# Editing a nanobody against a bacterial alpha/beta hydrolase

The target, a bacterial alpha/beta hydrolase family protein (possibly one domain of it): MTDVIFVHGALVRDGAWWWRPTADLLEARAGLRSRALALPSCGETADPGRASDPASPRSAPAADAPPAPGLVEDAAALRRLLDDVEDDVVVVAHSYGGTVVAEAGRHPAVARLLLVSSYLPDVGATQASLLADEPDPVAIGDAGGGLLALEGHDAGSFGARFLQDADPVVQREAWSRVTGQSAGAFVTPTTAAGWQGVDSTYLVCADDRSTTPELQRRHAARATRSVELPTGHHPFVTRPDLVAEQVLARRS

The starting binder, a 125-residue nanobody: QVQLQESGGGLVQAGGSLRLSCAASGHTRRIFTVGWFRQAPGKEREFVGAIIMVIGLTSYADSVKDRFTISRDNAKNTVYLEMNNLKPEDTAVYYCAAQTDKPPDDYSPEAFDYWGQGTQVTVSS

The two are predicted to dock like this:
């Protein structure tokens, strides 16, 4: 039985690693079982170290390779997971993960959404257009072969912007999981708004240096409720206690 | 109000290289896509390539793929067109153009809201 499904954000791999501190607390405190989606558009095929070095050339895909999975395939992966579980699931989505939830559409297994520094887009939005709403968006560049990658970072600067509230070991482990992601995740417009009509709690990460609290609050206004956390972009890593409390909250 | 100014055009021998710049000013936060177009005498304005500024995703016309590279410097509000292995058929006036507020459905000139004055590139045999 699955009680919680986690949906990770853009440009990272190893979804389970990101959610493990929170998943462990949910199991320990309430016996909740969880599954962490690994988004097809982020697979385990890209080397995050190379994706962060703009001086390194990237290999083009083979001429007859299938197109890289994008937003459509990410949403389909979420739907398949939801089809395989009992009713009354909480979906916890981070950042781009909210756009995946939107594209997946309304699903009867989902009892509630928990949106962590995430998006609640209208139909027709692209992730690129959502990012463009920031005055100083995270730098992303064309990595070739239909992939995009985080641009202009090394382990130190990544830690400072995305995980300033984590210790250096966690920052480096997170950095090793940054990866290229299909351009289709960013440029394919949504065809559904699966967050509409679902009870939701938005977790505003008040010290977030990548998705500004101002942009978060605009999306939070579309959720059923919001809670502000004193965290950077990844509270499920740095303050998993606060995220677990919100999953367990009866009214949320 | 977005203003665009191209620079870097000139005369170059076939096989040579040039780098064009497109400097943006005014309400530059509205710029979603910058495109490069070119127009040879007696021909219609044709798409060369584009970049979505926020994610750096580039697209190219087949005729210039693998020879031309588009890049950007968001701090300077500038887009570059690096042209390598130039051929006489690349001779044209090159324009940069901006689409504001959302991505274009296509790269036709009609999808772009603001245009630069153009810069001449001449490739001699």
């Amino acid at each position: 039985m699955t009680d919680v499904i986690f949906v990770h954000g853009a440009l990272v791999r190893d979804g389970a690693w990101w959610w493990r501190p929170t998943a462990d607390l949910l199991e320990a405190r309430a016996g909740l079982r969880s599954r962490a989606l690994a988004l097809p558009s982020c697979g385990e095929t890209a080397d995050p170290g190379r994706a962060s070095d703009p001086a390194s050339p990237r290999s083009a895909p083979a001429a007859d390779a299938p197109p890289a999975p994008g937003l459509v395939e990410d949403a389909a992966a979420l739907r398949r997971l939801l089809d395989d579980v009992e009713d009354d699931v909480v979906v916890v989505a981070h950042s781009y993960g909210g756009t995946v939830v939107a594209e997946a559409g309304r699903h009867p297994a989902v009892a509630r959404l928990l949106l962590v520094s995430s998006y609640l887009p209208d139909v027709g939005a692209t992730q690129a257009s959502l990012l463009a709403d920031e005055p100083d968006p995270v730098a992303i560049g064309d990595a070739g072969g239909g992939l995009l990658a985080l641009e202009g970072h090394d382990a130190g600067s990544f830690g400072a912007r995305f995980l300033q509230d984590a210790d250096p070991v966690v920052q480096r482990e997170a950095w090793s999981r940054v990866t290229g992601q299909s351009a289709g995740a960013f440029v394919t417009p949504t065809t559904a708004a699966g967050w509409q009509g679902v009870d939701s709690t938005y977790l505003v990460c008040a010290d977030d240096r990548s998705t500004t609290p101002e942009l978060q609050r605009r999306h939070a206004a579309r959720a059923t409720r919001s809670v502000e956390l004193p965290t950077g972009h990844h509270p499920f890593v740095t303050r998993p206690d606060l995220v677990a409390e919100q999953v367990l909250a009866r009214r949320s | 109000q977005v203003q665009l100014q191209e620079s870097g055009g000139g005369l170059v021998q076939a096989g040579g290289s040039l780098r064009l710049s497109c400097a943006a000013s005014g309400h530059t936060r509205r710029i979603f896509t910058v495109g490069w177009f070119r127009q040879a005498p007696g021909k219609e304005r044709e798409f060369v390539g584009a970049i979505i500024m926020v994610i750096g995703l580039t697209s190219y016309a087949d005729s210039v793929k693998d020879r031309f590279t588009i890049s950007r410097d968001n701090a300077k509000n500038t887009v570059y067109l690096e042209m390598n292995n130039l051929k006489p058929e690349d001779t044209a006036v090159y324009y940069c153009a901006a689409q504001t507020d959302k991505p274009p459905d296509d790269y036709s000139p009609e999808a772009f809201d603001y245009w630069g004055q153009g810069t001449q590139v001449t490739v001699s045999s």

Residues are numbered sequentially along each chain, not by an antibody scheme. All structures and effects of edits were inferred by computation, and none was measured.

The target site combined a nonpolar patch, including A128, L131, A132, I140, L148 and F186, with the acidic residues D133, D142 and E151. The binder covered the patch with V54, I55 and L57 from its second binding loop, CDR2, alongside F32 from CDR1. Binder R29 rested against target P135, and binder T58 hydrogen-bonded to target D142. From the binder's framework, R72 formed a salt bridge with target E151 and a hydrogen bond to the target backbone at I140. This design was the first running best.

## 1. R29K, I55L, L57I

With R29K, I55L and L57I, binding was expected to decrease sharply relative to the running best. Binder I55 had nestled among target A128, I140, L148 and F186, but the variant could not be placed reliably on the target. These conservative edits preserved charge and hydrophobicity, suggesting that shape mattered at one or more positions.

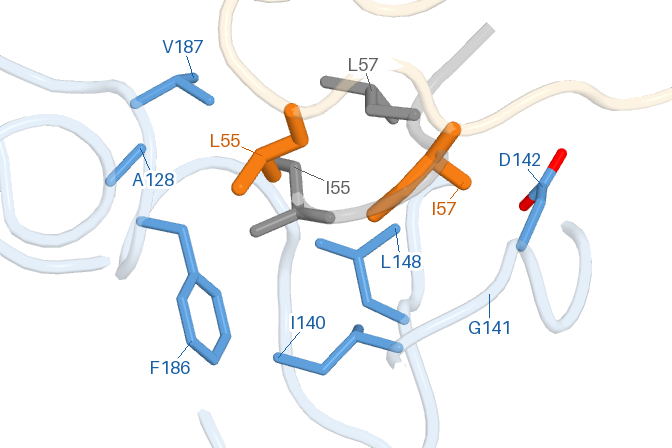
Binder edits I55L and L57I, with old side chains in gray and new ones in orange, near target A128, I140, L148 and F186 in blue. Only one of the repeated predictions is pictured each time, with dashes for its possible hydrogen bonds; the discussion ignores those that don't recur across predictions.

## 2. R29Y, I55F, T58R

With R29Y, I55F and T58R in place, the binder was predicted to fall far short of the running best. No dependable binding arrangement emerged. Phenylalanine may have crowded the space that I55 filled, although either accompanying edit could have contributed.

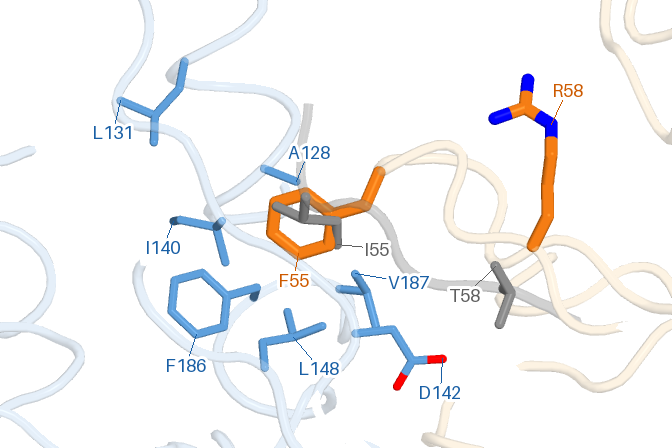
Binder edits I55F and T58R near target I140, D142, L148 and F186.

## 3. F32L, I55A, L57Y

For F32L, I55A and L57Y, the predicted call was greatly reduced binding. Binder F32 had lain across target A128, S129 and A132, and the variant's position was too uncertain to assign new contacts. Shrinking both F32 and I55 plausibly removed useful nonpolar surface, but tyrosine's effect could not be separated out.

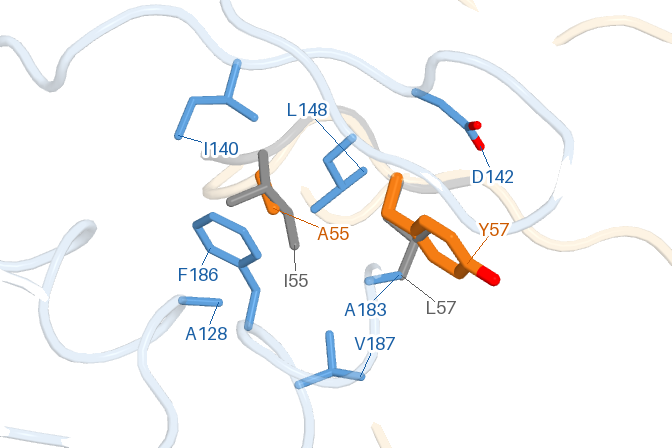
Binder edits I55A and L57Y, laid onto the earlier design's pose, near target I140, L148, A183 and F186.

## 4. V54E, G56D, L57E

The V54E, G56D and L57E variant was predicted to be much less able to bind. Binder V54 had touched target A128, L131, A132 and P137, while binder L57 had met target L148 and A183. The variant found no convincing placement. Carboxylates are costly to bury against nonpolar groups, and target D142 may also have repelled them.

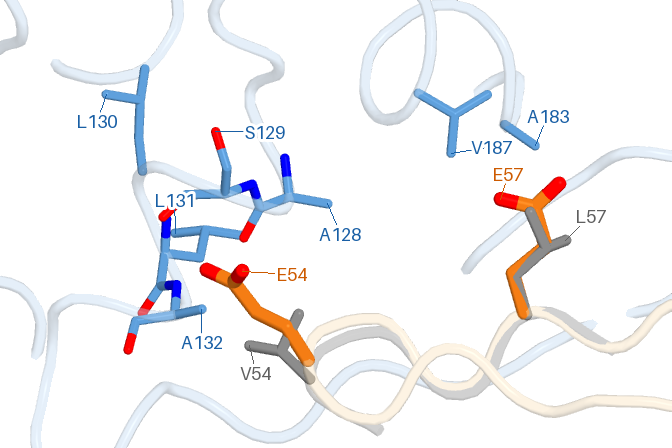
Binder edits V54E and L57E, laid onto the earlier design's pose, near target A128, L131, A132 and A183.

## 5. V34T, T58A, S108R

Predicted binding after V34T, T58A and S108R improved. Alanine at binder position 58 gave up the hydrogen bonds to target D142 and only grazed it, so those bonds appeared dispensable here. Binder positions 34 and 108 made no consistent contact before or after, and the contacts did not explain the gain. All three edits were carried forward.

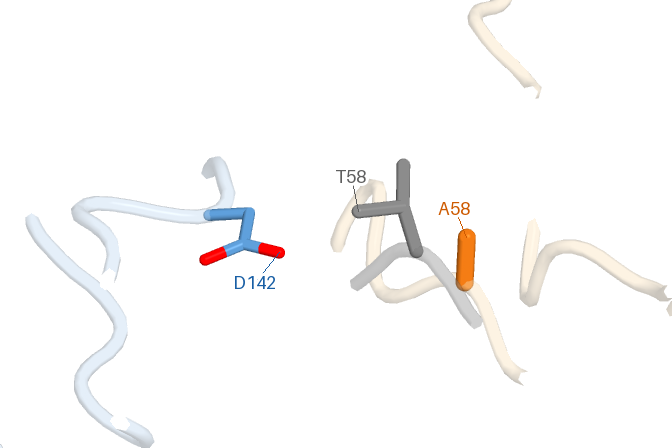
Binder edit T58A beside target D142.

## 6. F32W, I55V, A58V

The binder was modified through F32W, I55V and A58V, and its computed affinity fell steeply. Binder W32 lost target A132, and binder V55, a carbon shorter than isoleucine, lost target I140. Several contacts appeared: binder V58 made a backbone hydrogen bond to target D142, binder R29 bonded to the target backbone at P135, and binder L57 reached target V187. These apparently did not compensate for the lost packing.

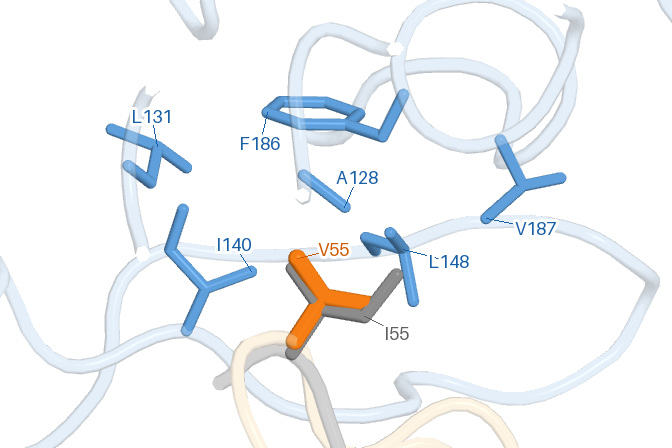
Binder edit I55V among target A128, I140, L148 and F186.

## 7. I55K

With I55K, binding was expected to drop far below that of the running best. Where isoleucine had fitted against target A128, I140, L148 and F186, lysine left the binder without a reliable placement. This lone edit showed that position 55 mattered in its own right, probably because its nonpolar surroundings offered a buried charge nothing to replace water.

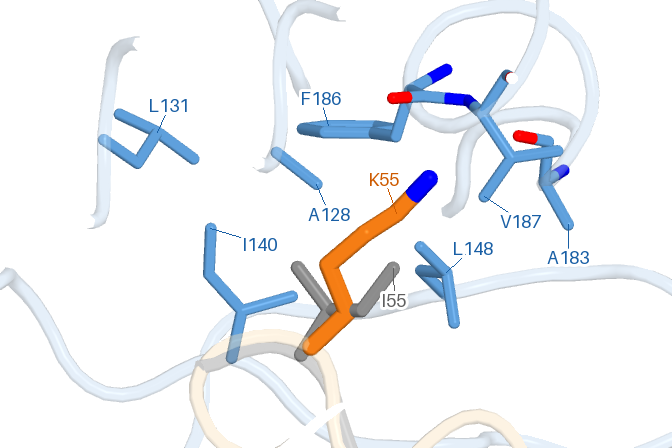
Binder edit I55K, laid onto the earlier design's pose, among target A128, I140, L148 and F186.

## 8. I52V, L57M, P104Y

With I52V, L57M and P104Y in place, the modelled binder underperformed the running best. Binder position 52 lost its faint contacts with target A128 and V187. Binder M57 left target L148 and A183 for V187, which binder Y104 in CDR3 also reached. Contact with V187 may have been a poor exchange for the leucine's fit, though no edit was isolated.

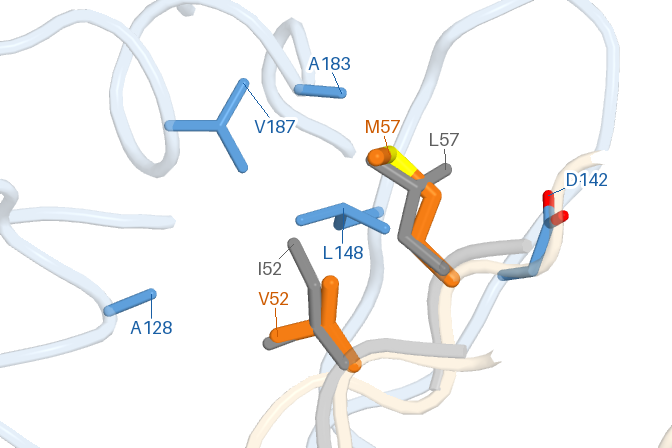
Binder edits L57M and I52V near target A128, L148, A183 and V187.

## 9. V54M

For V54M, the prediction was much weaker binding. Methionine kept the valine's contacts with target L131, A132 and P137 but lost A128. Both side chains are nonpolar, so the likely difference was shape: compact, branched valine seemed to fit this helical surface better than a long, flexible chain.

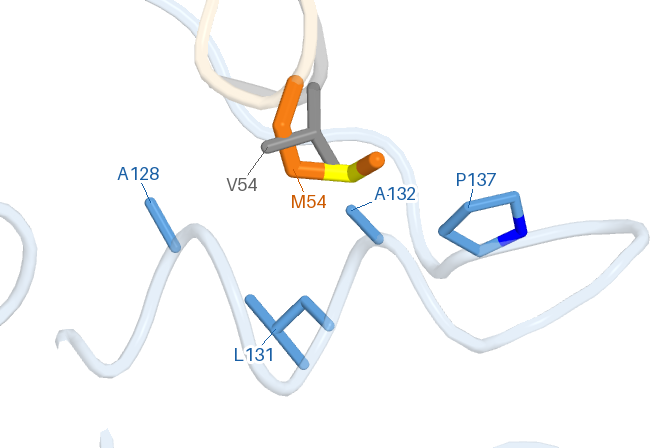
Binder edit V54M against target A128, L131, A132 and P137.

## 10. V54A, I55V, L57T

The V54A, I55V and L57T edits were predicted to leave the binder far less able to bind. All three original side chains had rested on the target's nonpolar patch, and the variant gave no trustworthy arrangement. Trimming them together, while adding a hydroxyl at 57, probably left too little hydrophobic surface to bury.

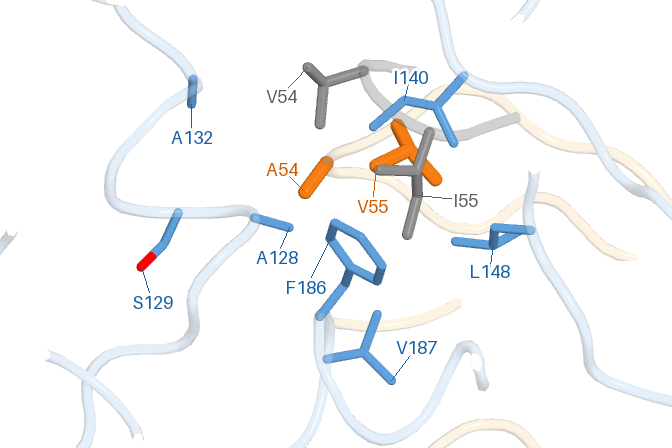
Binder edits I55V and V54A near target A128, A132, I140 and F186.

## 11. P103D

After P103D, computed binding improved. The binder's CDR3 proline had only brushed target G124, and aspartate made no lasting contact. Elsewhere, binder R29 gained a hydrogen bond to the target backbone at E134, and binder V54 lost touch with target P137. Removing proline's backbone constraint may have let the binder settle differently, but no direct contact explained the benefit. P103D was carried forward.

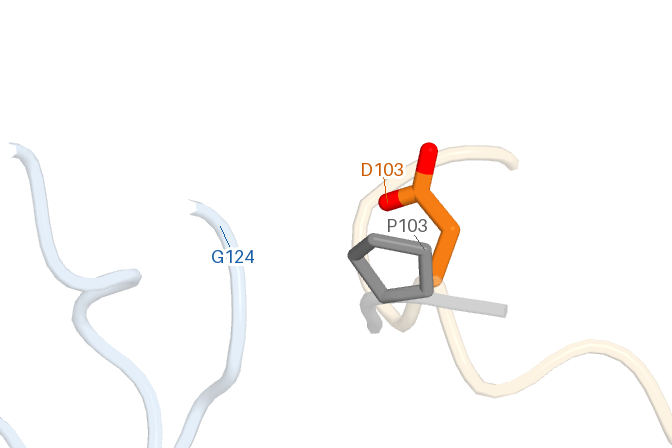
Binder edit P103D near target G124.

## 12. G56Y

When the binder was modified through G56Y, its predicted affinity fell sharply. Glycine had lightly touched target I140 and D142, and tyrosine added only a glancing contact with G141. Binder V54 regained target P137, but binder R72 lost both its hydrogen bond to target I140 and its salt bridge with E151. The ring may have displaced R72, or the loop may have needed glycine's backbone freedom.

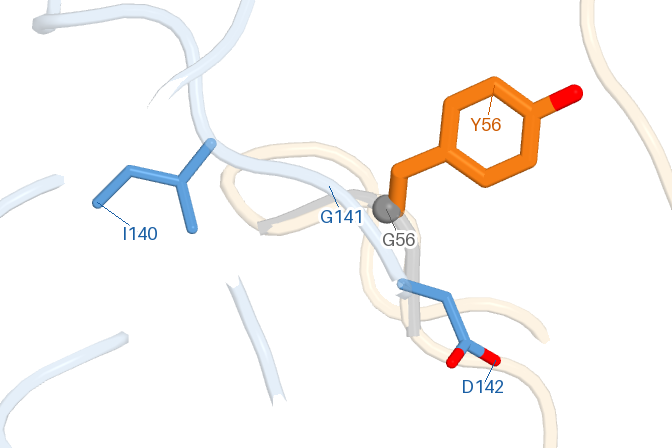
Binder edit G56Y beside target I140, G141 and D142.

## 13. F32L, I55V, G56P

With F32L, I55V and G56P, binding was expected to decrease greatly. Binder L32 kept target S129 but lost A128 and A132, whereas binder V55 this time retained all of isoleucine's partners. Binder P56 and I52 settled against target G141 and V187, respectively. However, binder R29 lost its bond to target E134, and binder R72 again lost its salt bridge. Reduced packing at 32 and a stiffer CDR2 were both plausible causes.

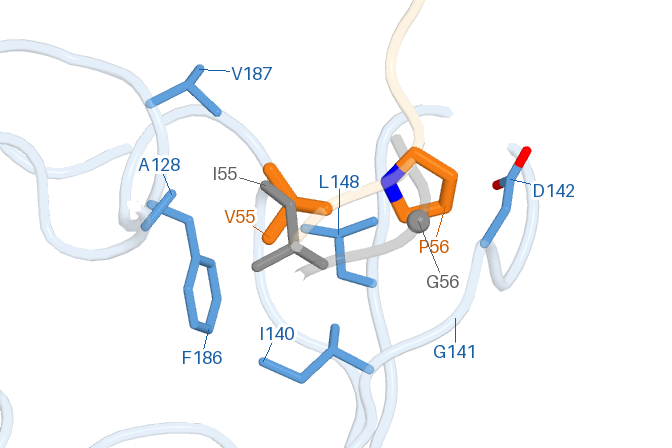
Binder edits I55V and G56P near target I140, G141, L148 and F186.

## 14. Q99K, P104V, P109I

With Q99K, P104V and P109I in place, the binder was predicted to outbind the running best. None of these CDR3 positions had consistently touched the target, and afterward only V104 did, against target T126. That contact may have helped, as might replacing two prolines or adding a charge, so the credit belonged to the group. All three edits were kept.

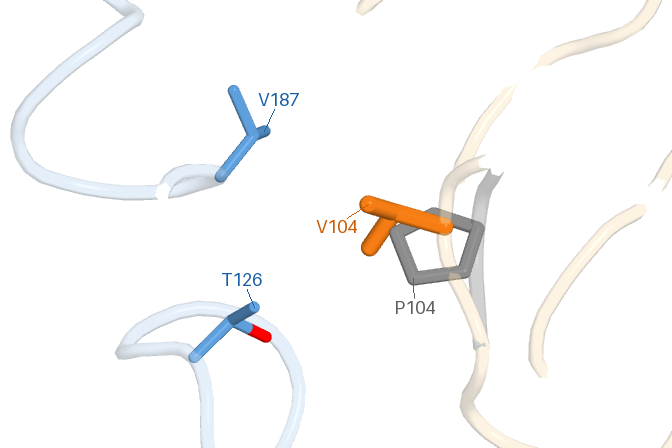
Binder edit P104V near target T126 and V187.

## The final design

The overall best design: QVQLQESGGGLVQAGGSLRLSCAASGHTRRIFTTGWFRQAPGKEREFVGAIIMVIGLASYADSVKDRFTISRDNAKNTVYLEMNNLKPEDTAVYYCAAKTDKDVDDYRIEAFDYWGQGTQVTVSS

It carried V34T, T58A, Q99K, P103D, V104 in place of proline, S108R and P109I, and was predicted to bind far better than the start. Its confidently modelled interface retained the original hydrophobic residues and both R72 interactions. Binder R29 rested on target P135 and hydrogen-bonded to its backbone. In CDR3, V104 met target T126, while the unedited K102 lay against target S129 and formed a salt bridge with D133.

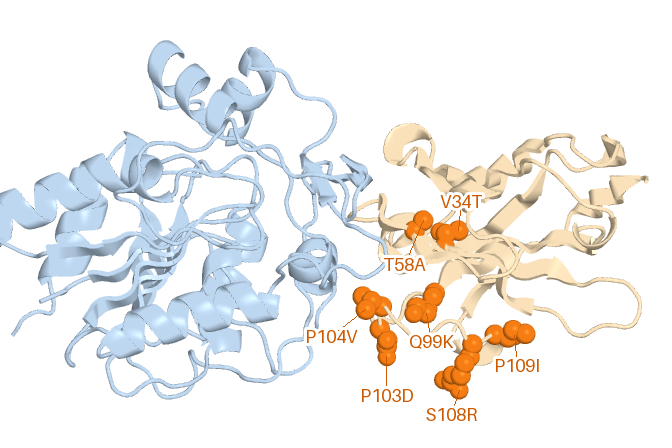
The final complex, with the target in pale blue, the binder in pale orange and side chains that differ from the start as orange spheres.

## What this target wants from a binder

The predictions favored a closely fitted hydrophobic CDR2. The clearest evidence supported compact valine at binder position 54, isoleucine at 55 and glycine at 56, each of which was edited alone. Combined edits also supported keeping phenylalanine at 32 and leucine at 57. Around this core, the modelled contacts suggested retaining binder R72 and K102 opposite target E151 and D133, and binder R29 near target P135, though none was tested in isolation.

The predictions disfavored charge on the nonpolar patch, bulk at binder position 56, and reshaping of the core side chains, even by conservative edits. Predicted gains came from leaving that core intact and editing around it, chiefly in CDR3, with aspartate at 103 and, as part of a group, a small nonpolar side chain at 104.